# Side-chain replacements at an antibody interface with an aphid ZAD protein

A glutamate at the start of a helix, ringed by heavy-chain side chains, marked the site at which an antibody Fv was modelled against a ZAD domain-containing protein from Aphidini. All structures and outcomes were computed rather than measured, so every effect on binding is a prediction.

Target sequence: MPQRVMSDDMVVPINYLDLCRICLAEDHLSDILMFGETSIQWIKDIKTYFNVQLQFNDHKSTKLCRRCINKIESWRRDMRYAVNSQIIIDFFDRRVQSEMGINVEED

Starting design: VH: QVQLVQSGAEVKKPGASVKVSCKASGYTFTLELVSWVRQAPGQGLEWMGWIIFNFGITNYAQKLQGRVTMTTDTSTSTAYMELRSLRSDDTAVYYCARYYEEDGEPKYLWGRGTLVTVSS VL: DIQMTQSPSSVSASVGDRVTITCRASQGIYERLAWYQQKPGKAPKLLIYAADILESGVPSRFSGSGSGTDFTLTISSLQPEDFATYYCQQTWPGPKTFGGGTKVEIK

Backbone model:
Amino acid sequence: MPQRVMSDDMVVPINYLDLCRICLAEDHLSDILMFGETSIQWIKDIKTYFNVQLQFNDHKSTKLCRRCINKIESWRRDMRYAVNSQIIIDFFDRRVQSEMGINVEED
Amino acid sequence: QVQLVQSGAEVKKPGASVKVSCKASGYTFTLELVSWVRQAPGQGLEWMGWIIFNFGITNYAQKLQGRVTMTTDTSTSTAYMELRSLRSDDTAVYYCARYYEEDGEPKYLWGRGTLVTVSS
Amino acid sequence: DIQMTQSPSSVSASVGDRVTITCRASQGIYERLAWYQQKPGKAPKLLIYAADILESGVPSRFSGSGSGTDFTLTISSLQPEDFATYYCQQTWPGPKTFGGGTKVEIK
């Protein structure tokens, strides 16, 4: 059980490659390079969501904790939901403009 | 147009080894991930493992660990799967599949399969 | 390893019927599930990825749903060309296990 995070007397793990790349957690780590296709997708997601460049030839930790993985997966679900909602909203908007006699511009 | 061309059918005796190739035809480019999947006659699909083409990072199905080796040759855009100590229940069609993304959409390009028959 | 339990193992249905195929994962896999169609003598063909996103060129009568552990492939109005075997595949952890398959036979 970790006792401290971010202090002058903090114990730094001997192998920093066993820290979550995002939040420095030490438990429940997954090597995200070992998930095949999902690894390729997660590298892009980690760059987009966390602005962290993680690579297959990385010299830093390639591990994420369960909490940080959950954040990425929840974010992906939310983005998909938002995209689908925009399709519906666009349909509503076109319907309202047509019924009000407003010409829809083509561009 | 990129296609995956697999090596021809093979007949082997128990205890032998087989090495199946999977080559991307067309202009050479980096394959990101190649997966190997086999299917015994009348059976379902069985994932064997994958290899990250440019880095040689592999992951094998547990039941095949120790008997399978996956490699790549970047100069020829070819992936290889070698299965050793063959048994009769290794008789199957062996597929390679290339994962890549095009305009943000995941794509899978499948080879036509390679029949490997293991018989006495 | 994550076990994928697919049901039913086979179904006989008439053209125009709604067909539902289910897949259960032994642990949570978020939306990391793909559906494949395979016809005799052919390589598998991806139908759906990320649980509910149709691959380009796949007819809209195919739909996927689910998250976590329970997933469904639905064919809303079965056509003669839909005679095939369908597989789910989890794409979350390193082993990319397939379900046992569902053979759809058209009466």

The prefixes H: and L: denote the binder's heavy and light chains, and target residues carry no prefix. Numbering is sequential along each chain. In each round, a script made replacements in the current lead, the best design up to that point, and the variant was compared with that lead.

## CDR-H2 and the light-chain aromatics

In round 1, H:S35I with H:I57V underperformed the starting design in silico. H:S35 had only grazed the helix glutamate, E37, while H:I57 in CDR-H2 had rested against F56 in a target loop. The variant could not be placed reliably on the target. Crowding near E37 or reduced cover for F56 may have contributed.

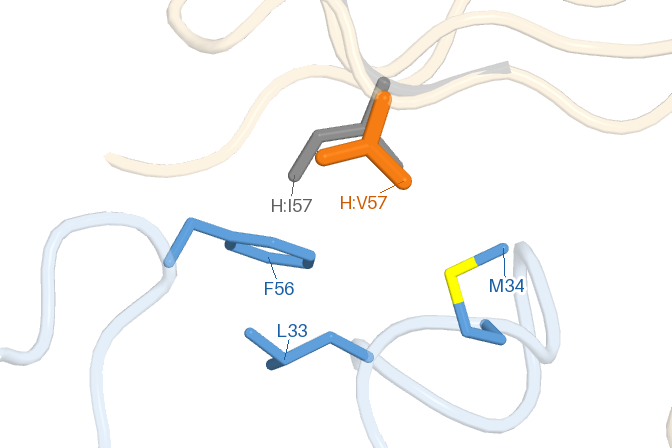
H:I57V is shown near target L33, M34 and F56, with the old side chain gray, the new one orange and target residues blue. The close-ups each come from a single predicted structure, whose polar contacts are dashed; the description keeps to bonds found in a majority of the models.

Round 2 combined H:I57T, L:Y30W and L:T91L, and underperformed by a wide margin. In the current lead, H:I57 met F56, L:Y30 hydrogen-bonded to N70 and lay against E73, and L:T91 made a backbone hydrogen bond to T38. No dependable complex emerged. Tryptophan lacks the tyrosine hydroxyl and threonine is a more polar partner for F56, but neither effect was isolated.

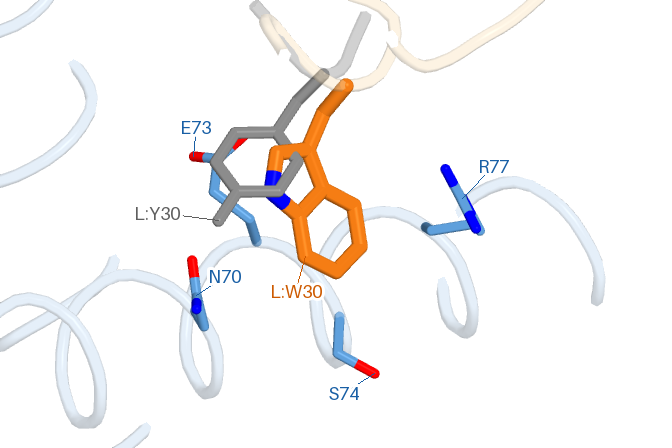
L:Y30W is shown with target N70, E73, S74 and R77.

The round 3 pair, H:F55Y and L:W92F, outperformed the starting design in silico and was carried forward. H:Y55 kept the contacts with F56 and N57. In CDR-L3, tryptophan had touched W42, I69 and E73, whereas the smaller phenylalanine settled against F35 and W42. L:Y30 also reached I69, and L:R32 reached T38. The smaller ring may have let the light chain seat more closely, although the gain belonged to the pair.

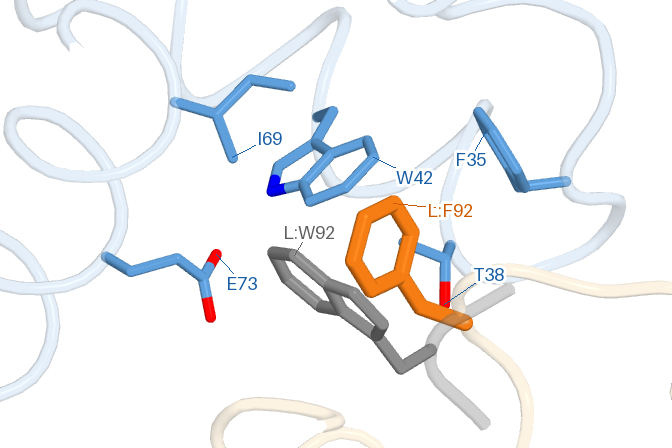
L:W92F is shown among target F35, T38, W42, I69 and E73.

## CDR-L1 and CDR-H3 against the target helices

Round 4 introduced L:E31P, L:R32S and L:P93K, which greatly underperformed the current lead. L:E31 had formed a salt bridge with R77, and L:R32 had paired with D45 and E73 while hydrogen-bonding to Q41. Proline merely brushed E73, and serine held no lasting contact. L:K93 lay against F35, but the heavy chain lost its hydrogen bond to Q41 and its salt bridge to K44, suggesting a disturbance that spread across the site.

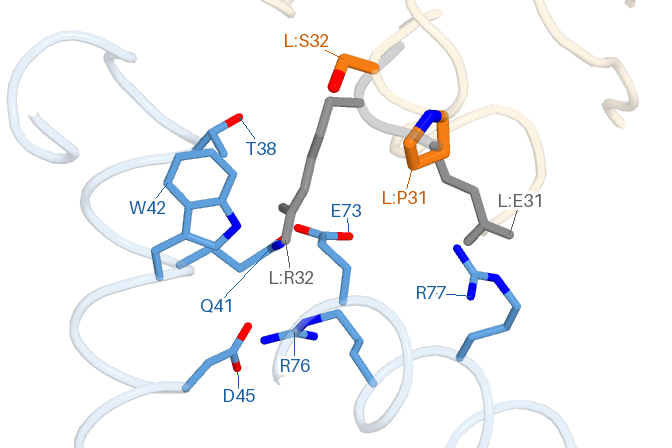
L:R32S and L:E31P are shown with target Q41, D45, E73, R76 and R77.

H:Y99H, L:R32D and L:P93Y, tested in round 5, also underperformed severely. H:Y99 had covered E37 and I40 and hydrogen-bonded to Q41, while L:P93 had only skimmed F35. The variant's placement was uncertain, but aspartate would plausibly be repelled by D45 and E73, the former partners of L:R32.

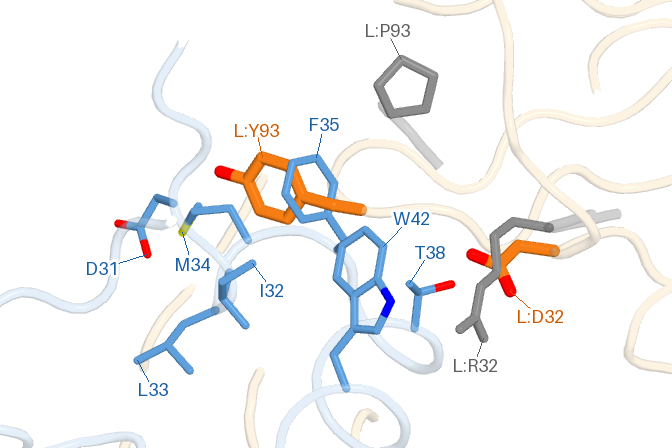
L:R32D and L:P93Y are overlaid on the earlier design's pose, near target M34, F35, T38 and W42.

In round 6, H:Y99N and H:Y108F underperformed heavily in silico. Both CDR-H3 tyrosines had lain against E37, with H:Y108 hydrogen-bonding to it and H:Y99 to Q41. No reliable arrangement was found for the variant. Losing one ring and the other tyrosine's hydroxyl probably left the start of this helix poorly held.

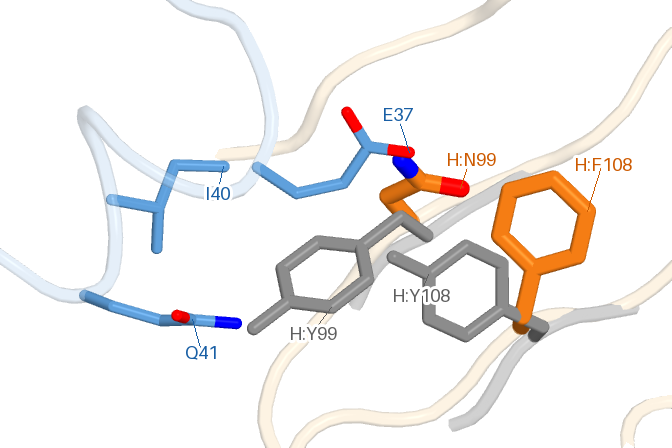
H:Y99N and H:Y108F are overlaid on the earlier design's pose, beside target E37, I40 and Q41.

Round 7 brought together H:S35D, H:E101L and L:R32H, and underperformed the current lead. H:D35 put a negative charge near E37. H:L101 exchanged the K44 salt bridge for nonpolar contact with I40 and K44. L:H32 hydrogen-bonded to T38 and E73 but lacked arginine's salt bridges. H:L33 also drew away from E37, and H:W50 from F35. The new contacts apparently did not offset the losses in this combination.

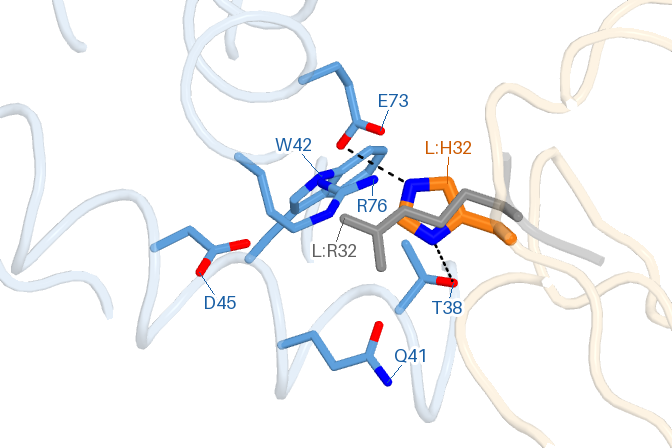
L:R32H is shown with target T38, Q41, D45, E73 and R76.

With H:Y108P, L:Y30A and L:E31L, the round 8 variant underperformed by a large margin. The original side chains had supplied a hydrogen bond to E37, a ring across I69, N70 and E73, and a salt bridge to R77, respectively. None of the new side chains could provide those polar interactions, which may explain why no convincing complex was obtained.

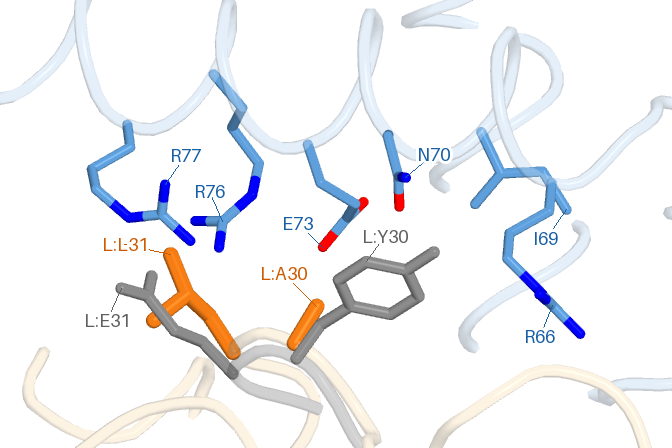
L:Y30A and L:E31L are overlaid on the earlier design's pose, near target I69, N70, E73 and R77.

## The I40 and F56 patch and its polar neighbours

Round 9 tested H:L31Y, H:I57E and H:Y99W, which strongly underperformed in silico. H:L31 had spanned I40 and F56, with H:I57 also on F56 and H:Y99 on E37, I40 and Q41. The variant had no well-defined position. Larger rings may have overfilled this hydrophobic patch, and a carboxylate would be expected to suit it poorly.

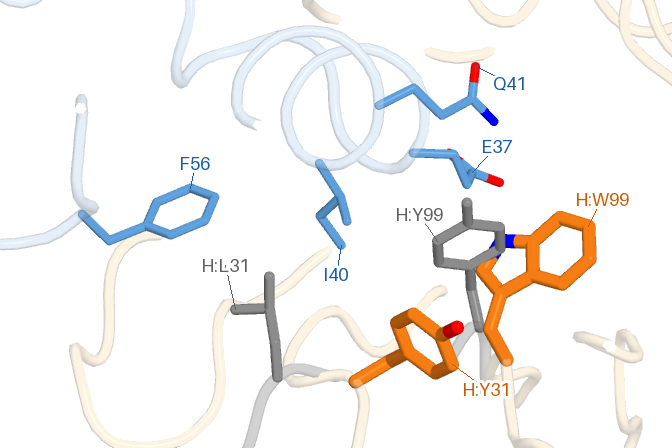
H:Y99W and H:L31Y are overlaid on the earlier design's pose, with target E37, I40, Q41 and F56.

In round 10, H:I52F, H:E101D and L:R32S greatly underperformed the current lead. H:I52 had touched F56, H:E101 had paired with K44, and L:R32 had linked both target helices. The new contacts could not be established. Serine at L:32 had also featured in round 4, consistent with its being too short to span the helices, though it was never tested alone.

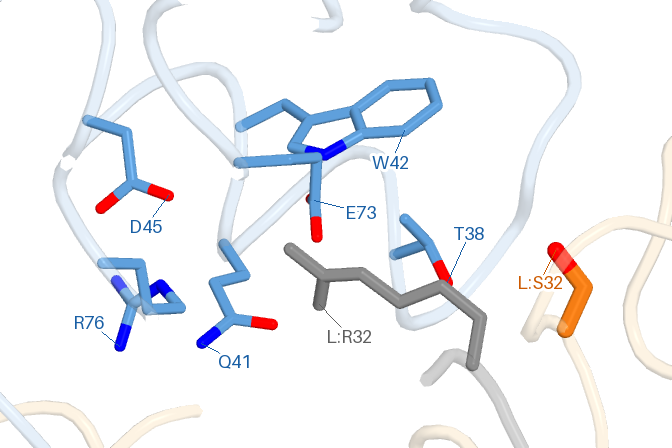
L:R32S is shown with target T38, Q41, D45 and E73.

The replacements of round 11, H:E101S and L:Y30F, underperformed sharply. They removed the carboxylate that paired with K44 and the hydroxyl available to N70, and the modelled complex became unreliable. Giving up these polar contacts without adding nonpolar surface was a plausible cause.

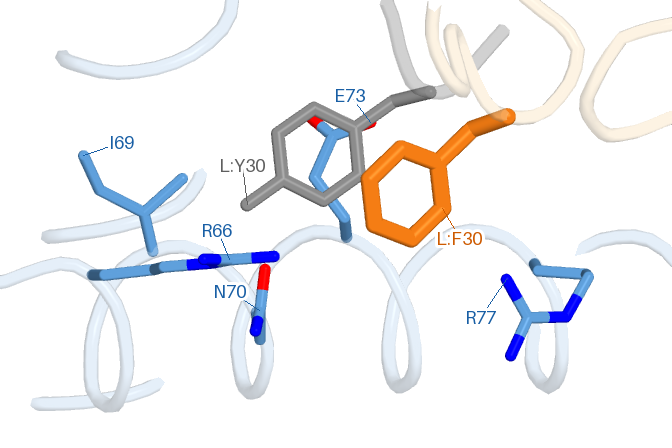
L:Y30F is shown beside target I69, N70 and E73.

## The light-chain edge and the heavy-chain loops

Round 12 combined the reversion H:Y55F with L:Y30N and L:D52S, and underperformed by a wide margin in silico. H:F55 still met F56 and N57. However, L:N30 no longer held I69, N70 or E73, L:S52 lost the salt bridge to R80, and L:F92 left F35. These losses pointed to the light chain as the likelier source of the decline.

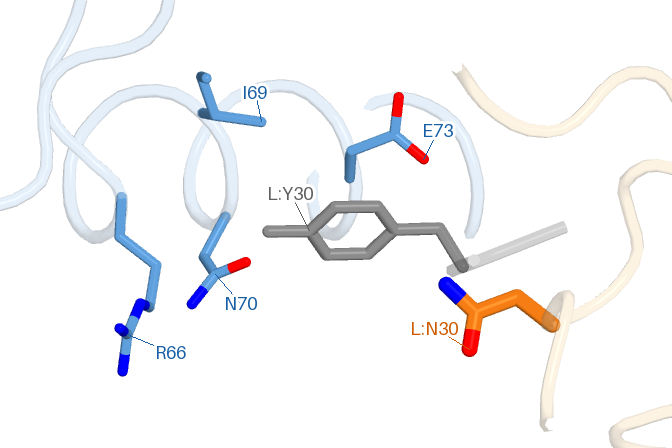
L:Y30N is shown with target R66, I69, N70 and E73.

H:I52M, H:Y99R and L:R32I underperformed severely in round 13. The replaced residues had engaged F56, the E37 to Q41 stretch, and the acidic pair D45 and E73, respectively. No trustworthy placement resulted. Isoleucine offers no polar group to those acids, and a flexible arginine may have been a poor substitute for a ring against I40.

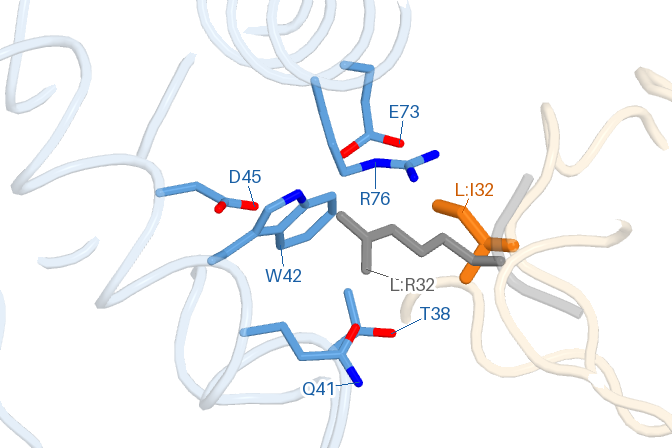
L:R32I is overlaid on the earlier design's pose, near target T38, Q41, D45 and E73.

Round 14, comprising H:N59K, L:Y30H and L:F92I, underperformed heavily. H:N59 had lain against M34, L:Y30 along I69, N70 and E73, and L:F92 against F35 and W42. The variant's position remained unresolved, so a shorter reach at L:30 and lost aromatic contact at L:92 were only possible explanations.

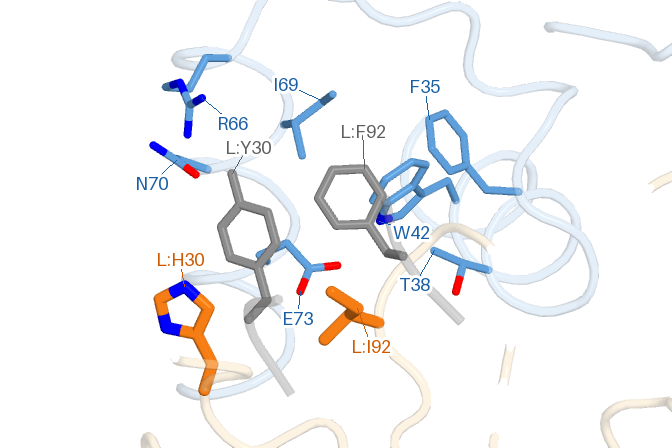
L:Y30H and L:F92I are shown with target F35, W42, I69, N70 and E73.

## CDR-L3 and the target segment from F35 to K44

In round 15, H:L31V, H:Y108H and L:F92V underperformed in silico. H:V31 preserved contact with I40 and F56, but H:H108 lost the hydrogen bond to E37, and L:V92 reached F35 without W42. L:T91 gained contact with E37, while L:Y30 sat less closely against N70. The smaller side chains at H:108 and L:92 appeared to fall short of their partners.

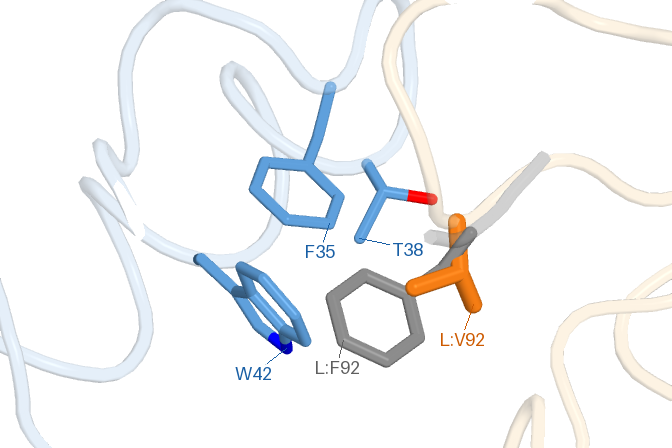
L:F92V is shown with target F35, T38 and W42.

Round 16 joined H:S35D, H:E101L and L:P93E, which outperformed the current lead and were retained. H:L101 gave up the K44 salt bridge and lay along I40, Q41 and K44. L:E93 made fuller contact with F35 than proline had, and L:F92 gained a backbone hydrogen bond to T38. Against this, H:D35 sat near the like-charged E37, H:L33 left E37, and L:R32 lost its hydrogen bond to Q41.

Round 7 had made the same heavy-chain replacements in the same lead. The difference therefore lay in adding L:P93E, keeping L:R32, or both.

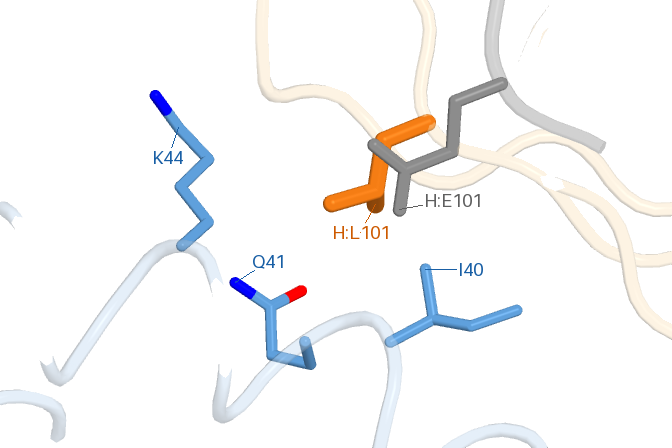
H:E101L is shown beside target I40, Q41 and K44.

H:I52F, L:R32H and L:F92Y outperformed the new lead in silico in round 17 and were carried forward. Where isoleucine had touched only F56, H:F52 extended over G36, S39 and I40 as well. L:R32 had paired with E73 at the cost of lying near the positive R76, whereas histidine, probably neutral, hydrogen-bonded to both. L:Y92 kept the contacts with F35, T38 and W42. H:L33 returned to E37, and H:L101 left Q41.

L:R32H and H:I52F had belonged to underperforming variants in rounds 7 and 10, so any benefit from either seemed to depend on the accompanying residues.

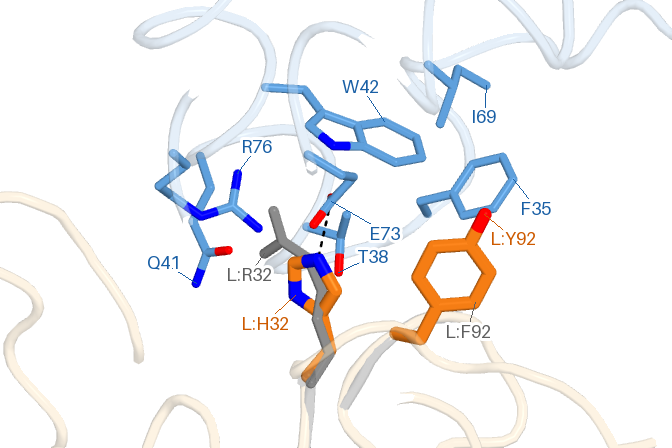
L:R32H and L:F92Y are shown with target F35, T38, W42, E73 and R76.

## The assembled interface

The round 17 design was the best overall and far outperformed the starting design in silico, with a confidently predicted interface. It carried H:S35D, H:I52F, H:F55Y, H:E101L, L:R32H, L:W92Y (by way of phenylalanine) and L:P93E.

Final design: VH: QVQLVQSGAEVKKPGASVKVSCKASGYTFTLELVDWVRQAPGQGLEWMGWIFFNYGITNYAQKLQGRVTMTTDTSTSTAYMELRSLRSDDTAVYYCARYYLEDGEPKYLWGRGTLVTVSS VL: DIQMTQSPSSVSASVGDRVTITCRASQGIYEHLAWYQQKPGKAPKLLIYAADILESGVPSRFSGSGSGTDFTLTISSLQPEDFATYYCQQTYEGPKTFGGGTKVEIK

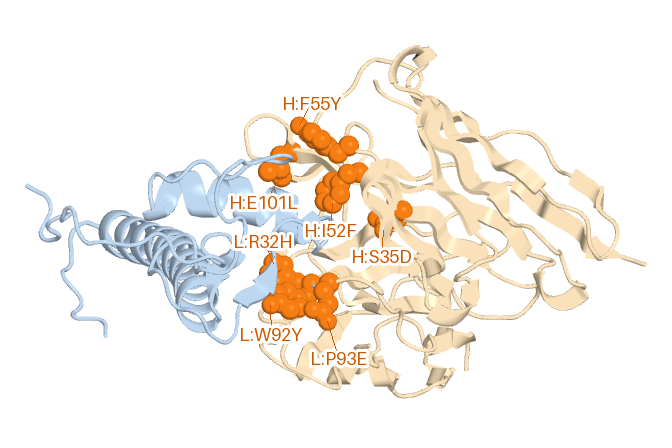
The whole final complex is shown with the target pale blue, the binder pale orange and side chains that differ from the start as orange spheres.

On the heavy chain, the predictions favored hydrophobic and aromatic cover for the target's M34 to I40 segment and F56, supplied by H:L31, H:L33, H:W50, H:F52, H:Y55 and H:I57. Around E37 they favored tyrosines, with the ring of H:Y99 against E37 and I40, and H:Y108 providing a hydrogen bond. L:K96 added a complementary charge. The K44 salt bridge was dispensable in designs where leucine at H:101 also covered I40. H:D35 was tolerated, although its contacts suggested no advantage.

On the light chain, the predictions favored a six-membered aromatic ring at L:92 against F35 and W42, backbone hydrogen bonds to T38, and glutamate at L:93 beside F35. The helix running from I69 to R80 was best matched by polar partners: tyrosine at L:30 for N70, histidine or arginine at L:32 for E73, and acidic residues at L:31 and L:52 for R77 and R80.

Because replacements always came in groups, these preferences remained inferences. The predictions disfavored combinations that removed the tyrosines at H:99, H:108 or L:30, put serine, aspartate or isoleucine at L:32, made L:92 aliphatic, or stripped the acidic partners from R77 and R80.